Designing a nanobody against RL22 from Enterocytozoonidae

Target sequence: MTAEIRKFVVDFAEQKKDGIVASDDLISYLQAVMKVRNSKIFAAKELQFKDNTTSVEIECKENAVVKKNMKQYVRRFLRYKSLANYIKVMGDGSNKISLNYINPVEEDAEE

Starting nanobody, numbered sequentially rather than by an antibody scheme: EVQLVESGGGLVQAGGSLRLSCVASGIKLYGKLMAWYRQPPGNERDWVATIMGEIIMYADSVKGRFTVSRDNAKNTLYLQMNSLEPEDTATYYCWDHFAGIWGQGTLVTVSS

Folding the sequences together gives this model.
């Protein structure tokens, strides 16, 4: 019995429109970071990336990468781009991961 | 009520420079995601540059010629445009992402 295919979608449409995130940057980062973990499992994960311009789809074997891991990799990408203070990573209960701006207006309540 | 008011547009010769201003009221610009867009005559609005905190990103077509800056004391966003080309002719808009508002725009015309 072969492992089931797991698919994640990372959606950054707003950030693409604003020139903050590009799909090719995200894909290159994920490929590099997931490969650098120096794991025999990485080679067996059979990762496939699909560039949809405003989103990226990642396919892998079941349990090779779980949603928690994928969210962590995307958070590392944001830190690498110095965006972690401005953009948070959100899940919606499905295999979709979204990037949302952190609204600093909540911190401007004085004056 | 959040308002954005652009100014500084005008007619300029190719190779010239202009500085646009976007004065905000009703919000503080510090830390906000703000952007400059432009709408060439008969075309859709195109992204020019974005500022978010200390991070500034530019469209490839303006990189090296345009500079975004912010004066927090004056609550003003600036767009310094150098080495202007006729293709830069457009109405320039300031955008506040979180408030979801545009300014009224300021026209820049670059003649050859």
């Amino acid at each position: 019995m072969t492992a089931e295919i797991r698919k994640f979608v990372v959606d950054f449409a707003e950030q693409k429109k604003d020139g903050i995130v590009a799909s090719d940057d995200l894909i290159s980062y994920l490929q590099a970071v997931m490969k650098v973990r120096n794991s025999k499992i990485f080679a067996a994960k059979e990762l496939q990336f699909k560039d949809n311009t405003t989103s990226v789809e990642i396919e892998c074997k079941e349990n090779a990468v779980v949603k928690k891991n994928m969210k962590q990799y995307v958070r590392r990408f944001l830190r690498y781009k110095s965006l972690a203070n401005y953009i948070k990573v959100m899940g919606d209960g499905s295999n979709k991961i979204s990037l949302n701006y952190i609204n600093p207006v909540e911190e401007d309540a004085e004056e | 009520e959040v308002q954005l008011v652009e100014s500084g547009g005008g007619l300029v010769q190719a190779g010239g420079s202009l500085r646009l201003s976007c004065v905000a009221s009703g919000i503080k610009l510090y830390g906000k995601l703000m952007a400059w867009y432009r709408q060439p005559p008969g075309n859709e609005r195109d992204w020019v540059a974005t500022i978010m905190g200390e991070i500034i990103m530019y469209a490839d077509s303006v990189k090296g010629r345009f500079t975004v800056s912010r004066d927090n004391a004056k609550n003003t966003l600036y767009l310094q445009m150098n080495s202007l080309e006729p293709e830069d002719t457009a109405t320039y808009y300031c955008w506040d992402h979180f408030a979801g508002i545009w300014g009224q725009g300021t026209l820049v015309t670059v003649s050859s």

All structures and outcomes here are computed: a prediction, not an assay, decides each verdict.

1. The starting nanobody is the first parent, or best design so far, and has no reliable placement on the target. Is Y30T, in its CDR1 loop, predicted to be affinity-enhancing, affinity-reducing or affinity-neutral? Affinity-neutral. Trading the aromatic ring for a small polar side chain leaves the placement unresolved, and the parent stays.

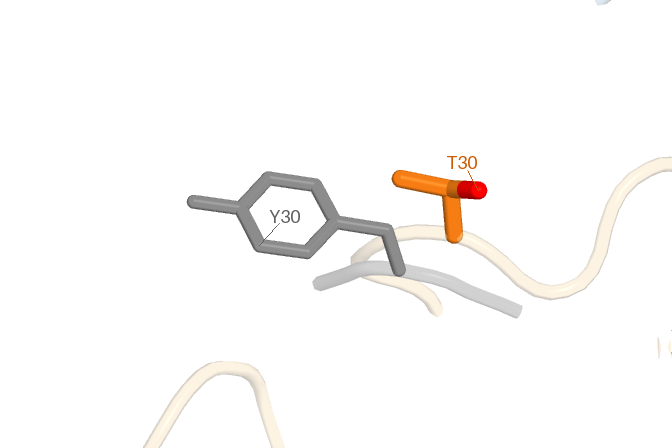
Y30T, with no target residue near enough to draw; close-ups show old side chains in gray, new ones in orange and target residues in blue. In every panel, a dashed line is a polar contact in that particular model; only those that persist from model to model count as bonds in the text.

2. Y30R/L33R puts two positive charges into CDR1 of the same unplaced parent. Does this mutant lose predicted affinity? Yes, and it is dropped. Neither structure is certain enough to show why, or which arginine is responsible.

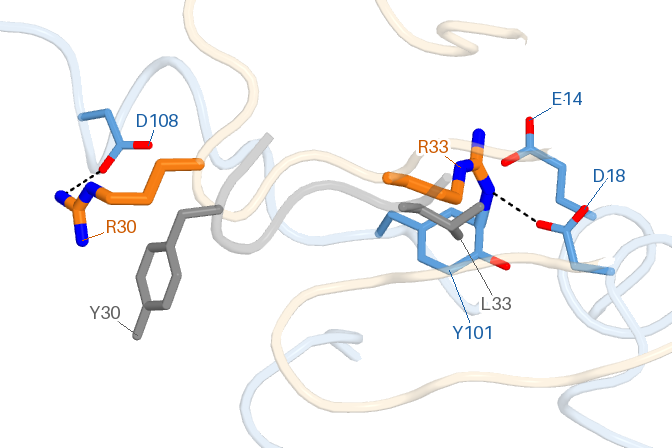
Y30R/L33R, with target residues E14, D18, Y101 and D108.

3. K32V replaces a long, charged CDR1 residue, whose contacts are unknown, with a short hydrophobic one. How would it change modelled engagement? It strengthens engagement, and the mutant becomes the parent. The binder now takes a defined position, although V32 only grazes the target's P104. Removing the lysine may therefore matter more than anything the valine adds.

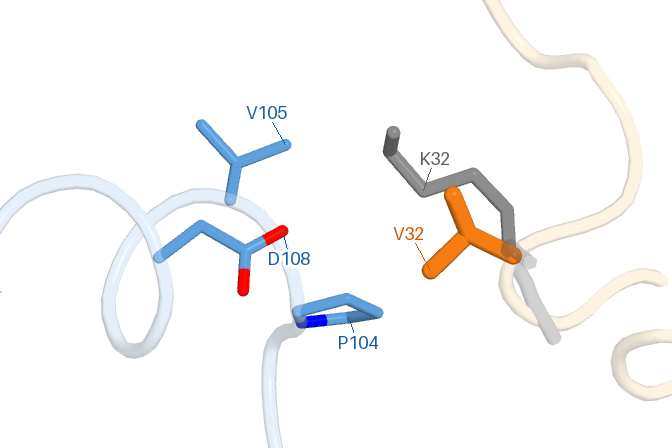
K32V, with target residues P104, V105 and D108.

4. In CDR2, T50 hydrogen-bonds to the backbone of target D18, T50 and M57 rest against target I20, and G53 brushes target Y86. In CDR3, F98 lies against target Y101, I102 and N103. How does T50M/G53M/M57Y/F98L fare in the prediction? Far worse than the parent, which is kept. The binder no longer settles in a reliable position. Methionine lacks threonine's hydroxyl, so a lost hydrogen bond is a plausible cause, but the four edits cannot be separated.

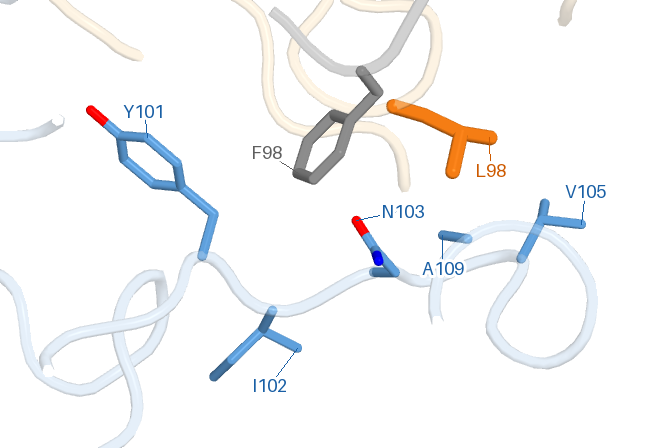
F98L, with target residues Y101, I102, N103, V105 and A109.

5. H97 in CDR3 sits against the target's Y101. Is predicted binding up, down or flat after H97R? Flat, so the parent stays. R97 keeps that contact and adds salt bridges to the target's helical residues E14 and D18. The cost of stripping water from the charges and ordering a flexible side chain may offset the gain.

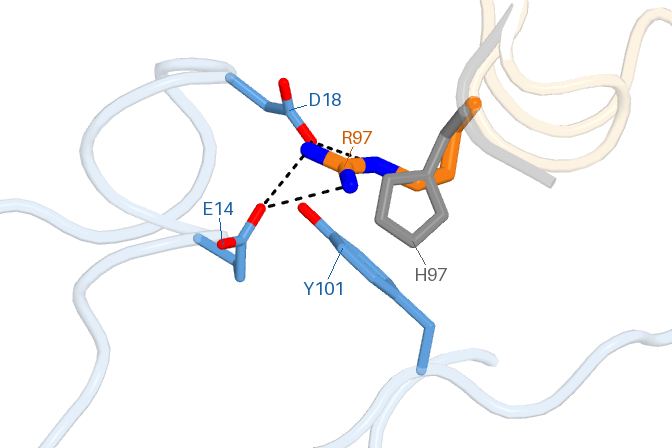
H97R, with target residues E14, D18 and Y101.

6. The binder's I55, M57 and H97 contact the target's Y86, I20 and Y101, respectively. Is I55L/M57F/H97R a good or bad idea for binding? A good one: predicted affinity rises, and all three edits carry forward. L55 now meets target S82, F57 covers target I20, and R97 again bridges to target E14 and D18 while resting on Y101. Since H97R alone is neutral, the CDR2 edits probably contribute, alone or together with it. A rigid phenyl ring may suit the hydrophobic I20 better than a flexible methionine does.

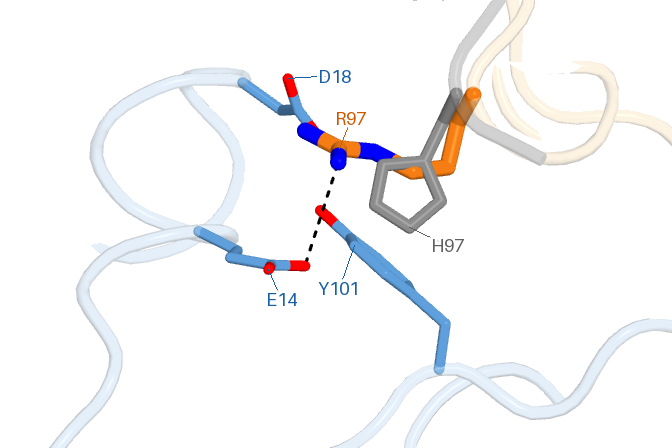
The H97R edit of this mutant, with target residues E14, D18 and Y101.

7. In CDR1, Y30 has no lasting contact with the target, and G31 only skims target P104. Is Y30M/G31S expected to enhance affinity, reduce it or leave it alone? To enhance it, and this mutant becomes the parent. Neither new residue holds a contact with the target, so the contacts do not explain the gain.

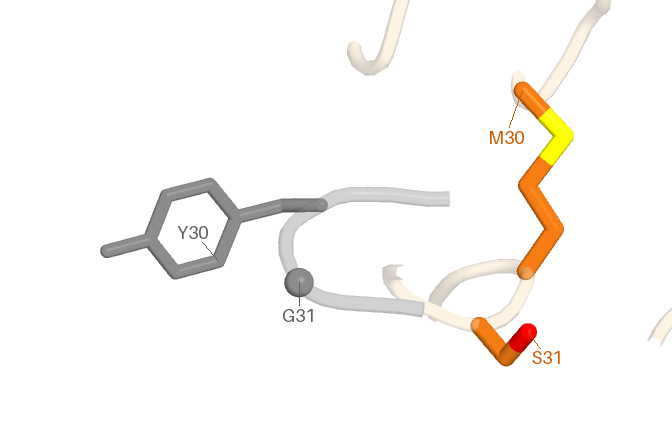
Y30M/G31S, with the old binder laid onto the new pose and no target residue near enough to draw.

8. M52 lies against target I20 and Y86, G53 brushes that tyrosine, and A99 and G100 in CDR3 have no stable partners on the target. Does M52L/G53D/A99R/G100D lose predicted affinity? No, it gains, and all four edits are kept. L52 retains both hydrophobic contacts, while D53 presses against target Y86 and hydrogen-bonds to it. R99 just reaches target D108, and D100 makes no lasting contact. Elsewhere, binder V32 stops packing against target P104, and binder Y37 loses hydrogen bonds to target D18 and the backbone of K17. A carboxylate is a good partner for a tyrosine hydroxyl and may help outweigh these losses, though no mutant isolates D53.

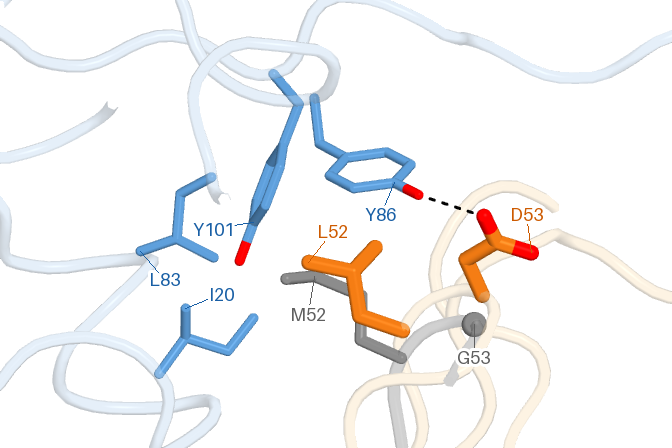
M52L/G53D, with target residues I20, L83, Y86 and Y101.

9. R97 pairs with the charges of target E14 and D18, and lies against D18 and Y101. How would R97T change modelled engagement? It weakens engagement, so arginine stays. T97 keeps only a faint contact with target D18, against which binder T50 now packs. Histidine matched arginine in an earlier parent without salt bridges, so the loss may reflect threonine's failure to reach target Y101 as much as its lack of charge.

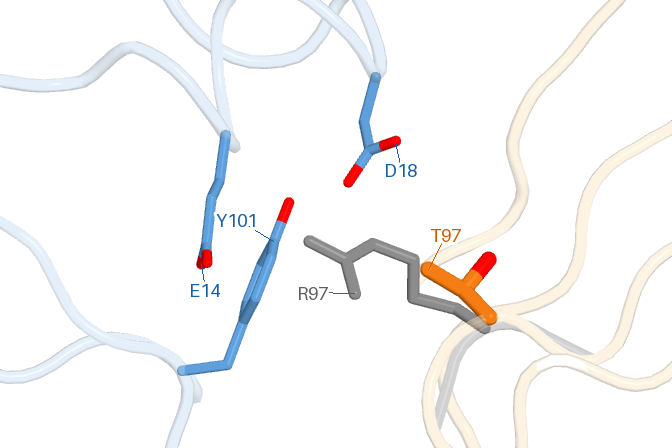
R97T, with target residues E14, D18 and Y101.

10. F57 covers the target's loop residues G19 and I20. How does F57W compare with the parent in the prediction? It fares about equally and is not adopted. The larger ring keeps both contacts and reaches target L83. Binder V32 also gains target N103, but binder L52 loses target I20, so the gains and losses may cancel.

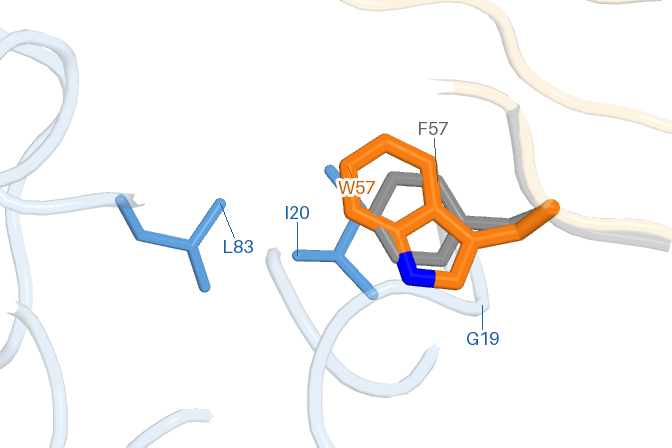
F57W, with target residues G19, I20 and L83.

11. K28 and L29 in CDR1 graze target D108, I56 in CDR2 has no lasting contact, and F98 rests on target Y101. Is predicted binding up, down or flat after K28P/L29Y/I56P/F98G? Down, and the parent stands. P28, P56 and G98 hold no contacts, Y29 skims target E106 and A109, and binder L33 picks up target D18. Proline restricts the backbone and removes an amide hydrogen, so two of them may distort the loops, but no single edit can be blamed.

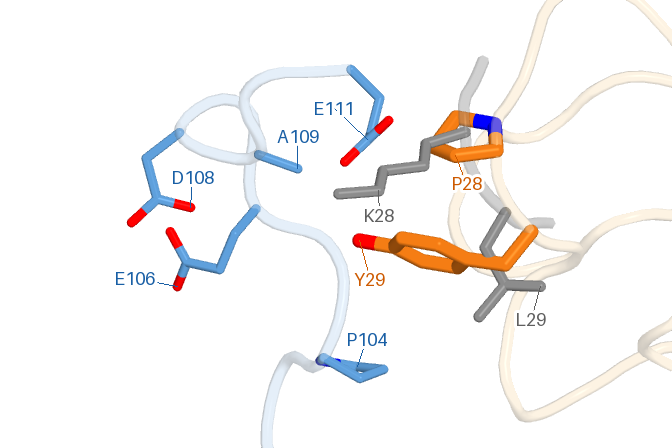
K28P/L29Y, with target residues P104, E106, D108, A109 and E111.

12. F98G on its own removes the ring that rests on target Y101. Good idea or bad? Neither: predicted binding holds steady, and the parent keeps F98. G98 lightly touches target P104 and V105. Binder V32 gains a backbone-to-backbone hydrogen bond with P104, binder L33 settles against the same proline, and binder T50 against target D18. These contacts may compensate for the ring. The result also suggests that the loss in mutant 11 involves its other edits.

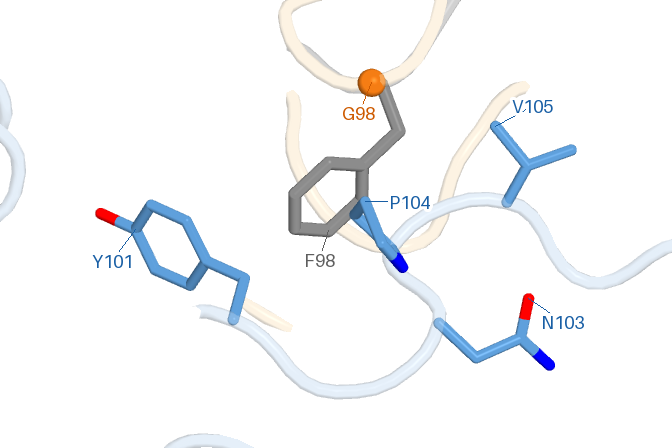
F98G, with target residues Y101, N103, P104 and V105.

13. K28 brushes target D108 and F98 meets target Y101, while I56 and D100 have no stable target contact. Is K28P/I56L/F98S/D100N predicted to be affinity-enhancing, affinity-reducing or affinity-neutral? Strongly affinity-reducing, and it is discarded. S98 grazes target P104, and the other new residues hold no contacts. Since mutant 12 tolerates losing the ring at 98, the contacts explain little. K28P appears here and in mutant 11, which makes it a suspect, though an unproven one.

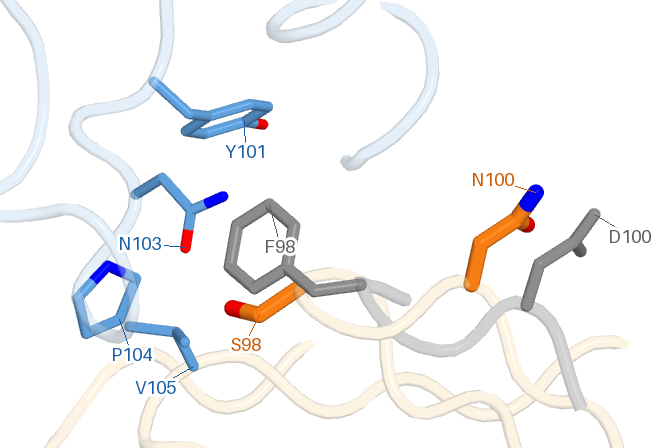
F98S/D100N, with target residues Y101, N103, P104 and V105.

14. Target Y86 is brushed by binder V32, flanked by L52 and hydrogen-bonded to D53. L52 also meets target I20, and F57 covers target G19 and I20. Does V32I/L52Q/D53R/F57L lose predicted affinity? Yes, a great deal, so the parent stays. The mutant cannot be placed with any certainty. Making 52 polar, reversing the charge at 53 and removing the ring at 57 may together undo the fit around I20 and Y86, but each edit's share is unknown.

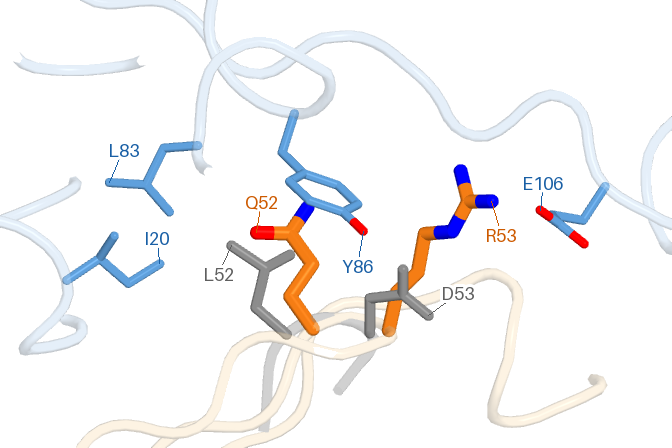
L52Q/D53R, with target residues I20, L83, Y86 and E106.

15. In CDR1, I27 just reaches target D108 and L33 leans on target Y101, while F57 in CDR2 covers target G19 and I20. How would I27H/L33H/F57M change modelled engagement? It weakens engagement sharply, leaving no dependable placement, and is rejected. Earlier parents dock with M57, which casts suspicion on the histidines. Both mutants with a polar or charged residue at 33 do worse, hinting that this position needs a hydrophobic side chain, although both carry other edits.

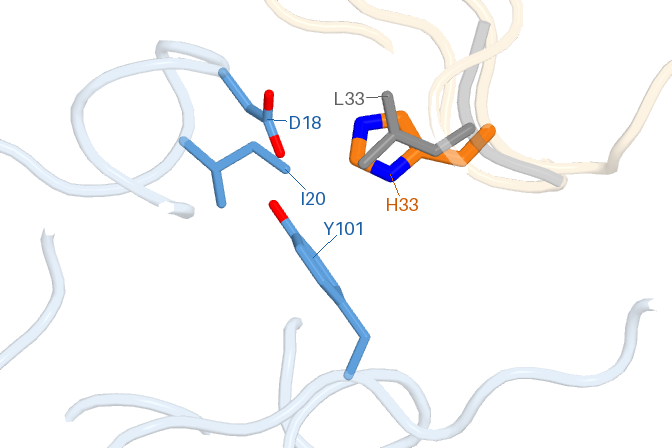
L33H, with target residues D18, I20 and Y101.

16. L52 contacts target I20 and Y86, L55 skims target K81, S82, L83 and Y86, and F57 lies over target G19 and I20. How does L52Y/L55F/F57W fare in the prediction? Far worse, and the parent is kept. Y52 leaves I20, sits against target Y86 and Y101, and hydrogen-bonds to the backbone of target I102. F55 meets target S82 and Y86, and W57 adds target L83. These added contacts do not account for a loss. F57W alone is neutral, so the trouble probably lies with the rings at 52 and 55, or with crowding among all three.

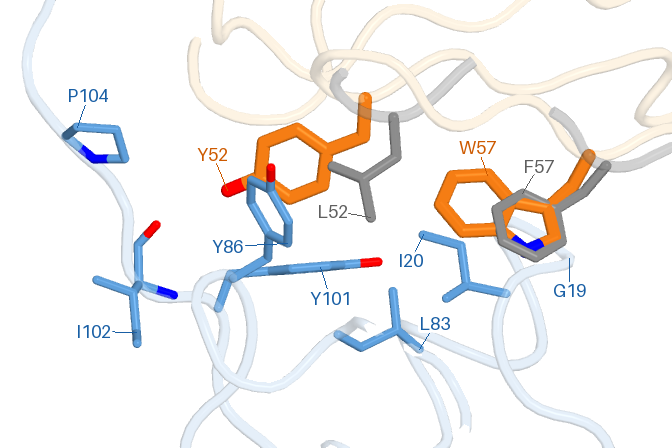
L52Y/F57W, with target residues including I20, L83, Y86, Y101 and I102.

17. L52M/L55P changes the same two leucines, one against target I20 and Y86, the other loosely beside target K81 to L83 and Y86. Is predicted binding up, down or flat? Far down, so both leucines stay. M52 keeps only target Y86, P55 rests on target S82, and binder F57 gains target L83. Methionine serves at 52 in earlier parents, so a proline-induced change in the shape of CDR2 is the likelier cause, though it is not tested alone.

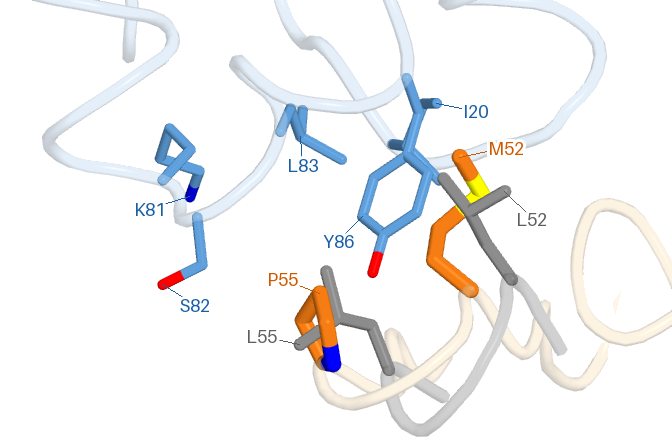
L52M/L55P, with target residues I20, K81, S82, L83 and Y86.

The best design overall is mutant 8, which carries Y30M/G31S/K32V/M52L/G53D/I55L/M57F/H97R/A99R/G100D. It is predicted to bind far better than the starting nanobody, with moderate confidence in the modelled interface.

Final sequence: EVQLVESGGGLVQAGGSLRLSCVASGIKLMSVLMAWYRQPPGNERDWVATILDELIFYADSVKGRFTVSRDNAKNTLYLQMNSLEPEDTATYYCWDRFRDIWGQGTLVTVSS

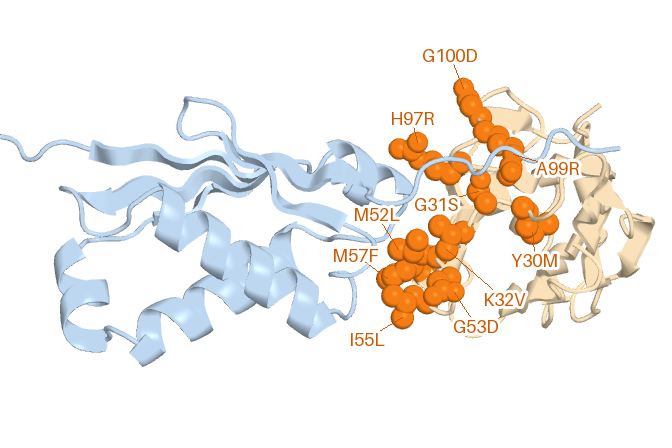
The final complex, with the target in pale blue, the binder in pale orange and side chains that differ from the start as orange spheres.

The predictions favor a binder that covers the target's I20, Y86 and strand residue Y101 with hydrophobic side chains and sets polar partners beside them. CDR2 carries much of this interface: an aliphatic L52 against target I20 and Y86, a hydrogen-bond acceptor, D53, at Y86, and an aromatic ring at 57, phenylalanine or tryptophan, over target G19 and I20. The binder's small, polar T50 hydrogen-bonds to the backbone of target D18, and its framework W47 lies against D18 and G19. Target Y101 is met by the binder's L33, R97 and F98. Position 97 appears to need a side chain large enough to reach that tyrosine, and arginine also pairs with target E14 and D18, whereas the ring at 98 is dispensable. Valine is favored over lysine at binder position 32.

The predictions disfavor shortening R97 to threonine. Less certainly, because these edits come in groups, they also disfavor proline at binder positions 28, 55 or 56, polar residues at 33 or 52, bulky replacements for T50 or D53, and large rings at 52, 55 and 57 all at once.